Researcher: The target is 5-formyltetrahydrofolate cyclo-ligase from Hoylesella shahii.

Target sequence: MKQENKETTAVDVQPYIDALMHTFSPAATPEETTHFFTTAEVMAGMQQINPSLAVSAEQVAHALARAGFRLCNRPGSQGISFRWMFREKAPRGQDVRTK

Starting minibinder: SSFFMRILKSKMRRRLISELGLSEEEAEKIVDMYKEVFEKIIEEGKEKKDPAFVFKKGEEVIDEAIKIVKKRQEENQ

Predicted starting complex, target first:
């Protein structure tokens, strides 16, 4: 029969969020953002690595928001286009002068 | 994959420019040379179902690329 994701969905995506946060921190402003991603783009990345991951865009957005990532409204193809603001971390041992 | 590929390319480009002083054009040429390597890393990450692998292995490859380019800059000194 059909299989529904329940209360374990947030746990299922957490390894992917953790992996992202090793290389990114949440950006607070568009000016410090190095990468803008839609929720769909993040979800596609998760599903590329694990195609059997039963995740919805709402679940991905919730996990990103809970981790501290913020949305901005950027012009898209048509109308409003919300994108998550990601700031790439500097490599270990390097001073952050070129951010 | 455009998500992981965009991230790996961006990391390499930024390091080539910031650490080695390359122009954006020079950096992009070198980044393009690594596209197939990054594709293989992403495919291996998919086989392992391990997104942390993609970033870890990608960083290792970028570190080695930086060393190679730096050595060539010193030789053209």
């Amino acid at each position: 029969m059909k299989q529904e994701n329940k209360e374990t969905t947030a746990v299922d995506v957490q390894p992917y969020i953790d992996a992202l946060m090793h290389t990114f921190s949440p950006a607070a402003t568009p000016e410090e953002t190095t990468h803008f991603f839609t929720t769909a783009e993040v979800m596609a990345g998760m599903q590329q690595i694990n195609p059997s991951l039963a995740v919805s865009a709402e679940q991905v957005a919730h996990a990103l928001a809970r981790a501290g990532f913020r949305l901005c409204n950027r012009p898209g193809s048509q109308g409003i286009s919300f994108r998550w603001m990601f700031r790439e971390k500097a490599p270990r041992g390097q001073d952050v002068r070129t951010k | 994959s455009s998500f992981f590929m965009r991230i790996l390319k961006s990391k390499m480009r930024r390091r080539l420019i910031s650490e080695l002083g390359l122009s954006e054009e020079e950096a992009e040429k070198i980044v393009d040379m690594y596209k197939e390597v990054f594709e293989k890393i992403i495919e291996e990450g998919k086989e392992k179902k391990d997104p942390a692998f993609v970033f870890k292995k990608g960083e290792e490859v970028i570190d080695e690329a930086i060393k190679i380019v730096k050595k060539r800059q010193e030789e053209n000194q």

Modeller: Every structure and outcome here is a prediction, and none rests on measurement.

Researcher: The first round is R14N+K46Y. Binder R14 forms a salt bridge with target E88, while binder K46 grazes target Q48, I49 and P51. How would you characterise the impact on the bound state?

Modeller: It is predicted to be greatly destabilised, with no reliable placement of the binder. Losing the charge pair may matter, but the tyrosine could also be responsible.

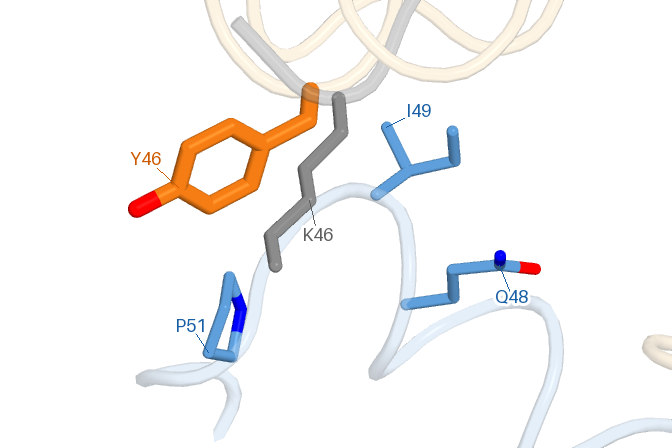
Binder K46Y near target Q48, I49 and P51, with the old side chain gray, the new one orange and target residues blue. In every panel, a dashed line is a polar contact in that particular model; the description keeps to bonds found in a majority of the models.

Researcher: Binder F4 rests against target G45 and I49, and binder K11 pairs with target E88. Is F4Y+K11R worth pursuing?

Modeller: Yes, it is predicted to bind better and becomes the current lead. Y4 keeps its packing, reaches target Q48 and hydrogen-bonds to the target's G45 backbone. R11 keeps the salt bridge, touches target T23 and hydrogen-bonds to the target's K89 backbone. Both offer extra hydrogen-bonding groups, so either could contribute.

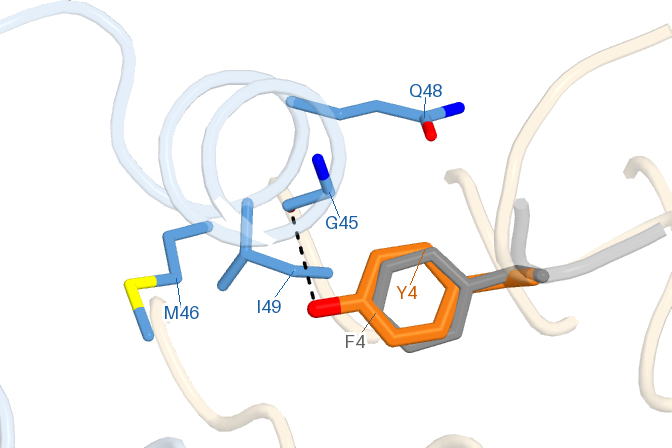
Binder F4Y beside target G45, M46, Q48 and I49.

Researcher: K57, in the binder's third helix, has no lasting target contact. Is binding better after K57E, or not?

Modeller: Not better; the prediction is about unchanged, so K57 stays. The glutamate also stays clear of the target, which probably explains why the charge reversal is tolerated.

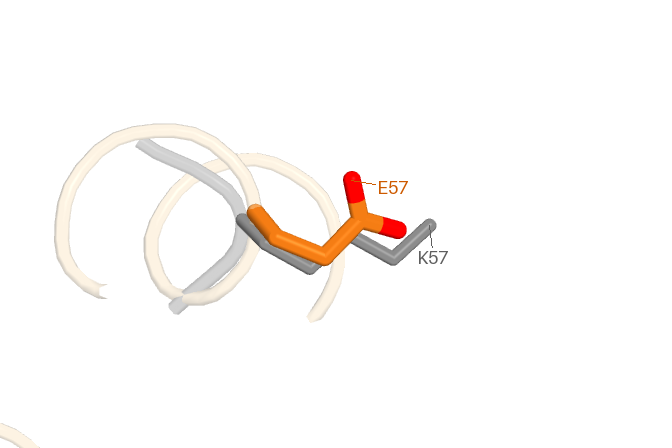
Binder K57E, with no target residue close enough to draw.

Researcher: F3, in the binder's first helix, lies against target L20, F37, E41, V42 and G45. Tighter or looser after F3W?

Modeller: Tighter in the prediction, so W3 joins the current lead. It contacts target F37, V42 and G45. A broad ring may suit this largely nonpolar patch, though the shorter contact list doesn't itself explain the gain.

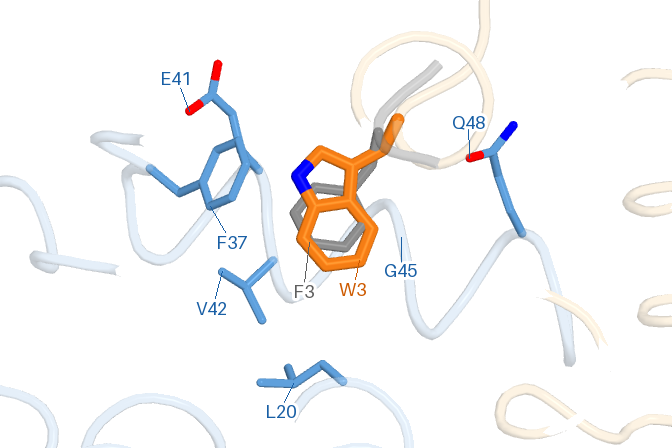
Binder F3W among target L20, F37, E41, V42 and G45.

Researcher: Binder Y4 bonds to the target's G45 backbone, and binder S10 hydrogen-bonds to target H35. What does Y4F+S10L do to the bound state?

Modeller: It is predicted to be severely destabilised, and no dependable pose emerges. Both changes remove a hydrogen-bonding hydroxyl, but their effects can't be separated.

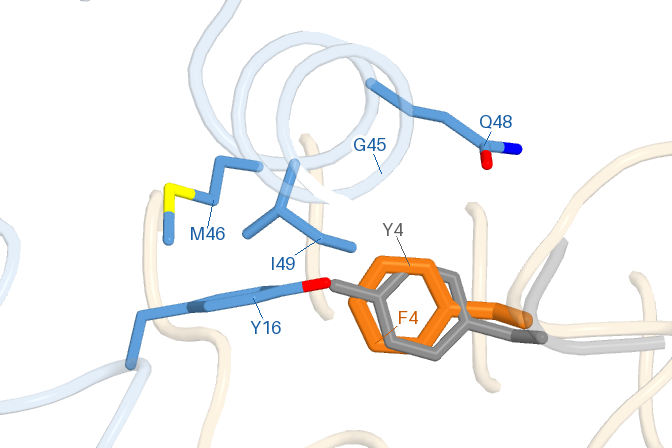
Binder Y4F near target G45, Q48 and I49.

Researcher: F55, in the binder's third helix, covers target A19, L20 and T23. Is F55M worth pursuing?

Modeller: No, it is predicted to bind worse. M55 keeps target A19 and T23 but loses L20, and binder Y4 loses its backbone hydrogen bond. Binder W3, R11 and K49 gain contacts with target L20, T23 and N50, respectively. The flexible methionine may fill this space less well alongside W3.

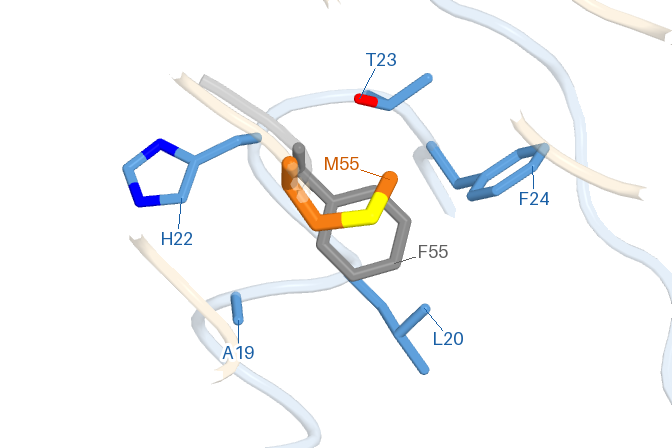
Binder F55M beside target A19, L20 and T23.

Researcher: Binder W3 sits on target F37, V42 and G45, and binder E19 brushes target P91. Is binding better after W3I+E19S?

Modeller: It's predicted to be much worse. I3 retains only target F37 and V42, and S19 has no stable contact. Binder R6 and R11 gain contacts, but binder F55 and K56 lose target T23 and H22. Isoleucine may be too small for the patch, although the serine could share the blame.

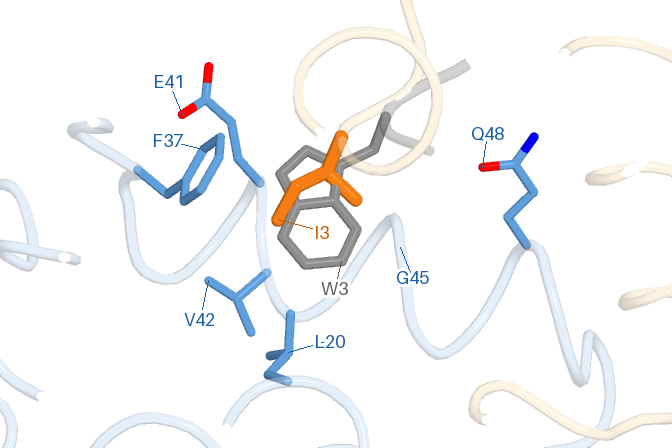
Binder W3I near target F37, V42 and G45.

Researcher: Binder K56 leans on target H22. Tighter or looser after K56A?

Modeller: Much looser, by prediction. Alanine makes no lasting target contact, suggesting that this position needs enough side chain to reach the histidine ring.

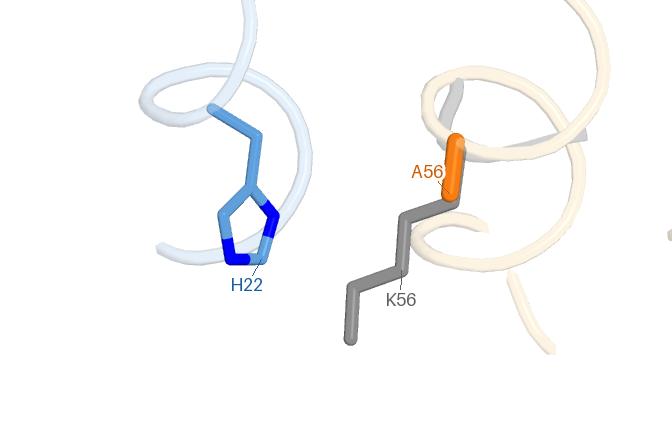
Binder K56A opposite target H22.

Researcher: Binder S10 touches and hydrogen-bonds to target H35. How does S10N affect the bound state?

Modeller: Its predicted stability is essentially unaltered, and S10 stays. Asparagine only skims target H35 and E88, so the serine's hydrogen bond seems dispensable, at least with a polar replacement.

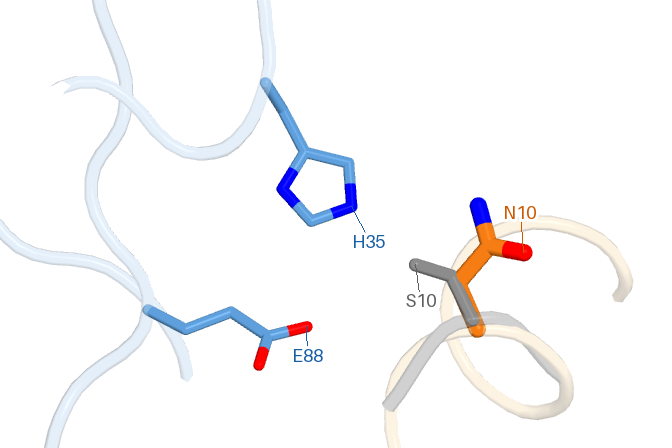
Binder S10N near target H35 and E88.

Researcher: Binder R11 engages target E88 and the K89 backbone, while binder R15 rests on target P91. Is R11V+R15D worth pursuing?

Modeller: No, predicted binding is far worse. V11 still touches target E88 but forms neither the salt bridge nor the backbone bond, and D15 puts a negative charge near that glutamate. Lost attraction and added repulsion probably combine.

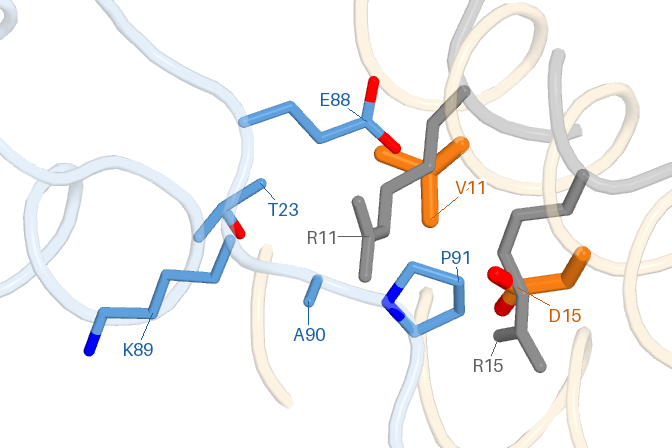
Binder R11V and R15D near target E88, K89 and P91.

Researcher: Binder R14 touches target T34 and pairs with E88. The binder's own G45, in its second helix, grazes target I49. Is binding better after R14Y+G45A?

Modeller: No, it's predicted to be worse. Y14 lies against target E88 and P91, A45 still only grazes I49, and binder K49 picks up target N50. A neutral ring probably cannot replace the salt bridge, though the alanine's effect isn't isolated.

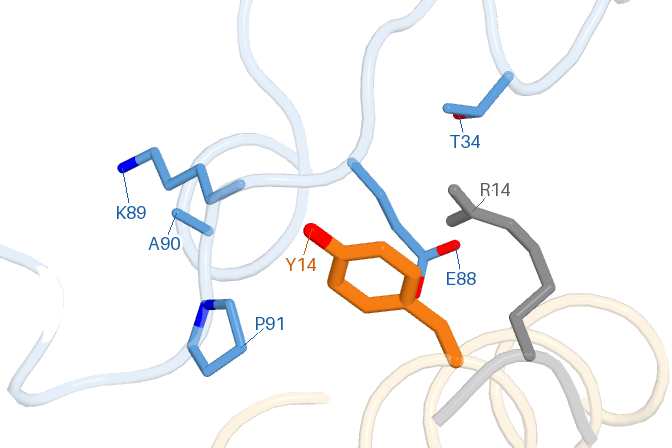
Binder R14Y near target T34, E88 and P91.

Researcher: Binder Y4 and R11 bond to the target backbone at G45 and K89, respectively. Tighter or looser after Y4F+R11K?

Modeller: Far looser in the prediction, with no trustworthy pose. This undoes the second round's changes, now with W3 present. It supports the value of the pair without showing which matters more.

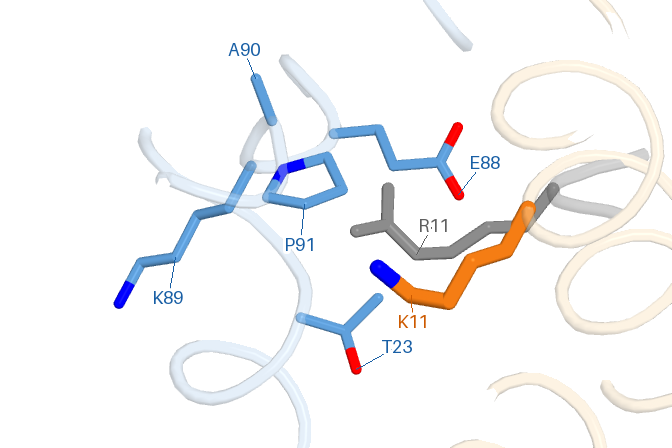
Binder R11K near target T23, E88 and K89.

Researcher: Binder Y4 contacts target G45, Q48 and I49, and V54 in the binder's third helix just reaches I49. How does the bound state fare with Y4F+V54Y?

Modeller: It is predicted to be strongly destabilised. F4 keeps only target I49, which Y54 also contacts. Binder R11 gains target T23, but binder K46 and K56 lose target I49 and H22. The missing hydroxyl or crowding around I49 could be the cause.

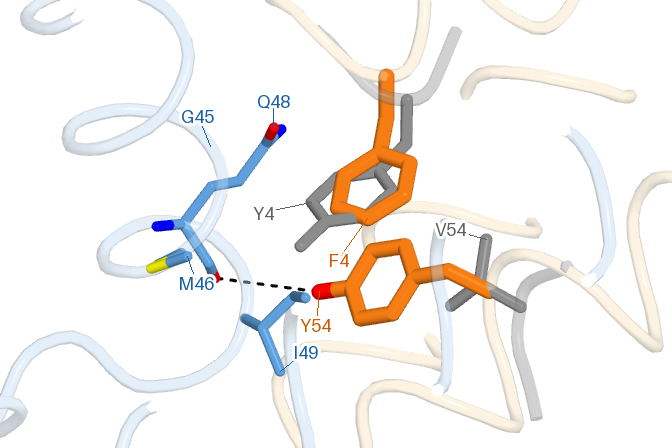
Binder Y4F and V54Y near target G45, Q48 and I49.

Researcher: Back to binder K56, which lies against target H22. Is K56I worth pursuing?

Modeller: Yes, it is predicted to bind better and becomes the current lead. Isoleucine keeps the H22 contact. Together with the alanine result, this suggests that nonpolar bulk against the ring matters more than positive charge.

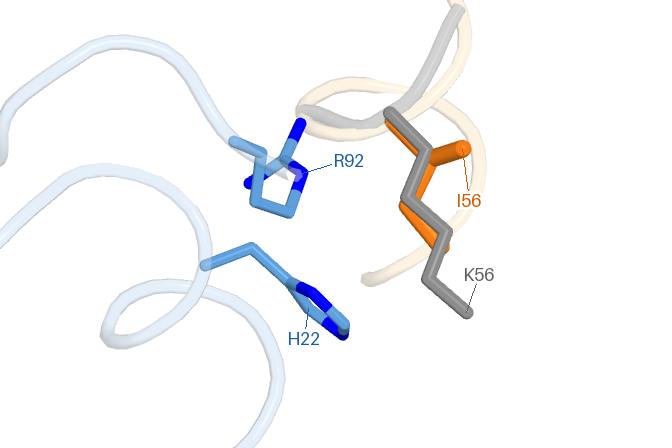
Binder K56I near target H22 and R92.

Researcher: Binder S10 hydrogen-bonds to target H35, while binder E19 and G45 lightly touch target P91 and I49, respectively. Is binding better after S10L+E19I+G45F?

Modeller: It's predicted to be much worse, without a credible pose. Leucine may suit the polar surroundings poorly, or phenylalanine may not fit where glycine sits. No single change can be blamed.

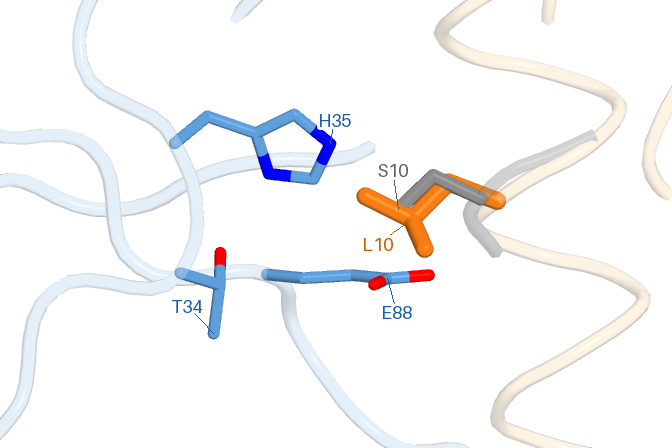
Binder S10L near target T34, H35 and E88.

Researcher: E59, in the binder's third helix, makes only glancing contact with target P91. Tighter or looser after E59K?

Modeller: Much looser, as modelled. K59 has no steady target contact, and binder R11 loses its bond to the target's K89 backbone, although it and binder W3 gain packing. Repulsion from nearby target R92 is conceivable, but the contacts don't establish why the loss is so large.

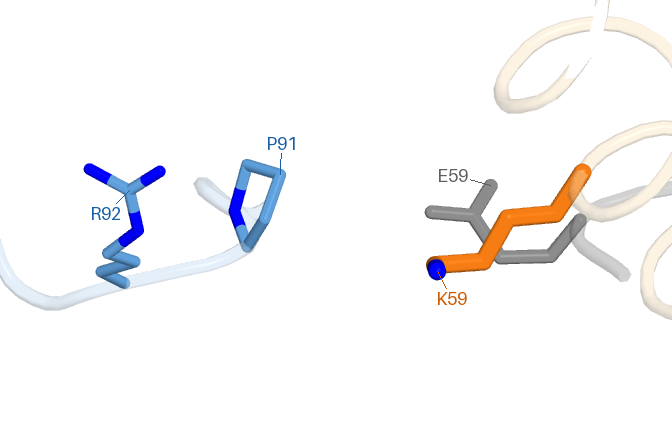
Binder E59K near target P91 and R92.

Researcher: Binder W3 contacts target F37, V42 and G45, binder S10 bonds to target H35, and binder F55 covers target A19, L20 and T23. What is the impact of W3F+S10K+F55M?

Modeller: The bound state is predicted to be stabilised, and all three enter the current lead. F3 adds target L20 and E41, K10 lies on H35 and hydrogen-bonds to the T34 backbone, and M55 keeps A19, L20 and T23. Binder S2 gains a hydrogen bond to target Q48, and binder R11 and K49 reach target T23 and N50. Binder Y4 loses its backbone bond, and binder A52 its packing on target A19.

Earlier predictions prefer W3 and F55 individually, so either lysine's longer reach outweighs those costs or F3 and M55 fit better together.

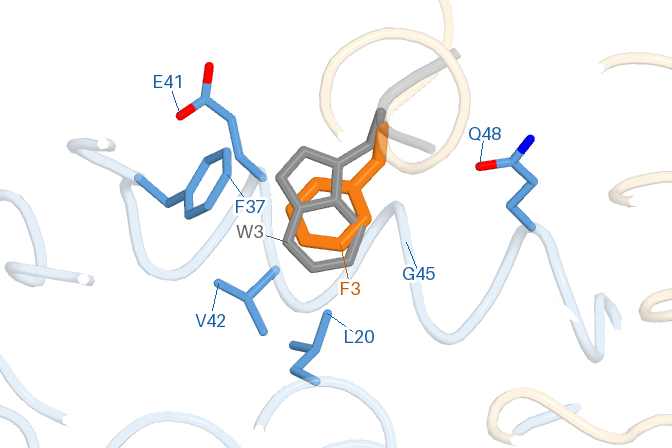
Binder W3F among target L20, F37, E41, V42 and G45.

Researcher: S2, just before the binder's first helix, hydrogen-bonds to target Q48. Is S2G worth pursuing?

Modeller: Not for binding, which is predicted to be about the same, so S2 stays. Glycine hardly touches Q48. A bond so near the chain's end may be too mobile to add much.

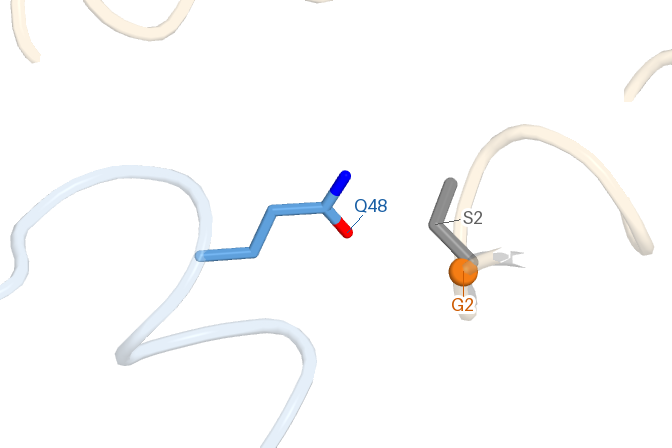
Binder S2G beside target Q48.

Researcher: A52, in the binder's third helix, brushes target A19 and H22. Is binding better after A52D?

Modeller: The prediction is roughly unchanged, so A52 stays. D52 hydrogen-bonds to target H22, while binder K46 and M55 gain target P51 and H22, respectively. The cost of taking aspartate out of water may cancel those gains.

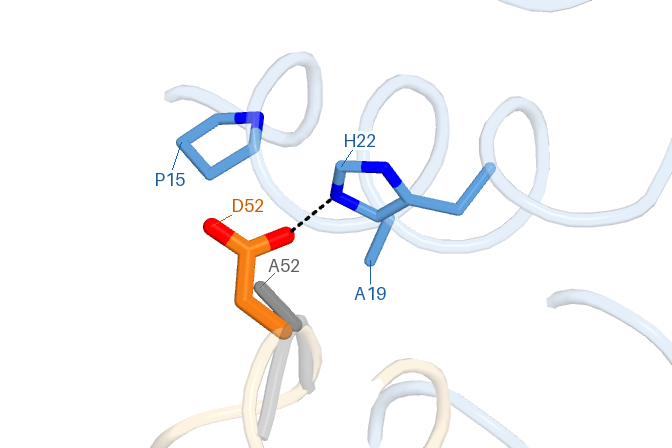
Binder A52D near target P15, A19 and H22.

Researcher: Which design is best overall?

Modeller: The lead established by W3F+S10K+F55M. Relative to the start it carries F4Y+S10K+K11R+F55M+K56I, with position 3 back at phenylalanine. It is predicted to bind far better, with a confidently modelled interface.

Final sequence: SSFYMRILKKRMRRRLISELGLSEEEAEKIVDMYKEVFEKIIEEGKEKKDPAFVMIKGEEVIDEAIKIVKKRQEENQ

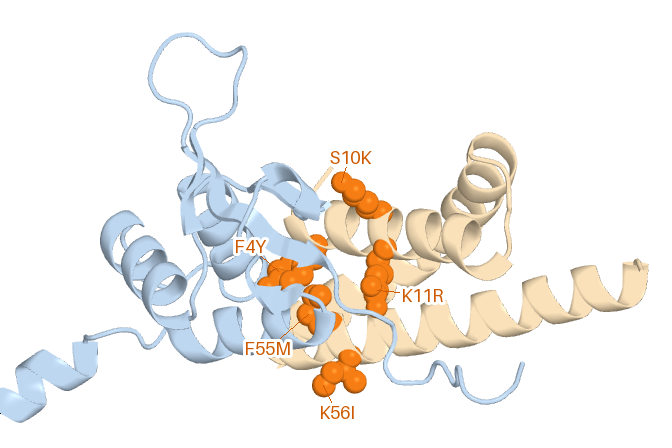
The final complex, with the target pale blue, the binder pale orange and side chains that differ from the start as orange spheres.

Researcher: What does this target want from a binder?

Modeller: The predictions favor an aromatic residue at binder position 3, over target F37, V42 and G45, and tyrosine at 4 beside target I49, though the tyrosine is never changed alone. They favor nonpolar bulk at 55 against target A19, L20 and T23, where phenylalanine or methionine wins depending on the other residues, and isoleucine at 56 against target H22.

Around target E88 they favor positive charge, with arginines at binder 11 and 14. Position 10 appears to suit a polar side chain by target H35, with lysine in the best combination. Binder R6 pairing with target E41, I7 on target F24 and F37, and P51 on target Y16, A19 and I49 persist from the start but are untested.

The predictions argue against alanine at 56 and lysine at 59 and, less conclusively, against leucine at 10, an acid at 15 or giving up the salt bridges to target E88. A hydrogen bond gained or lost at the edge, as at binder 52 or 2, makes little predicted difference.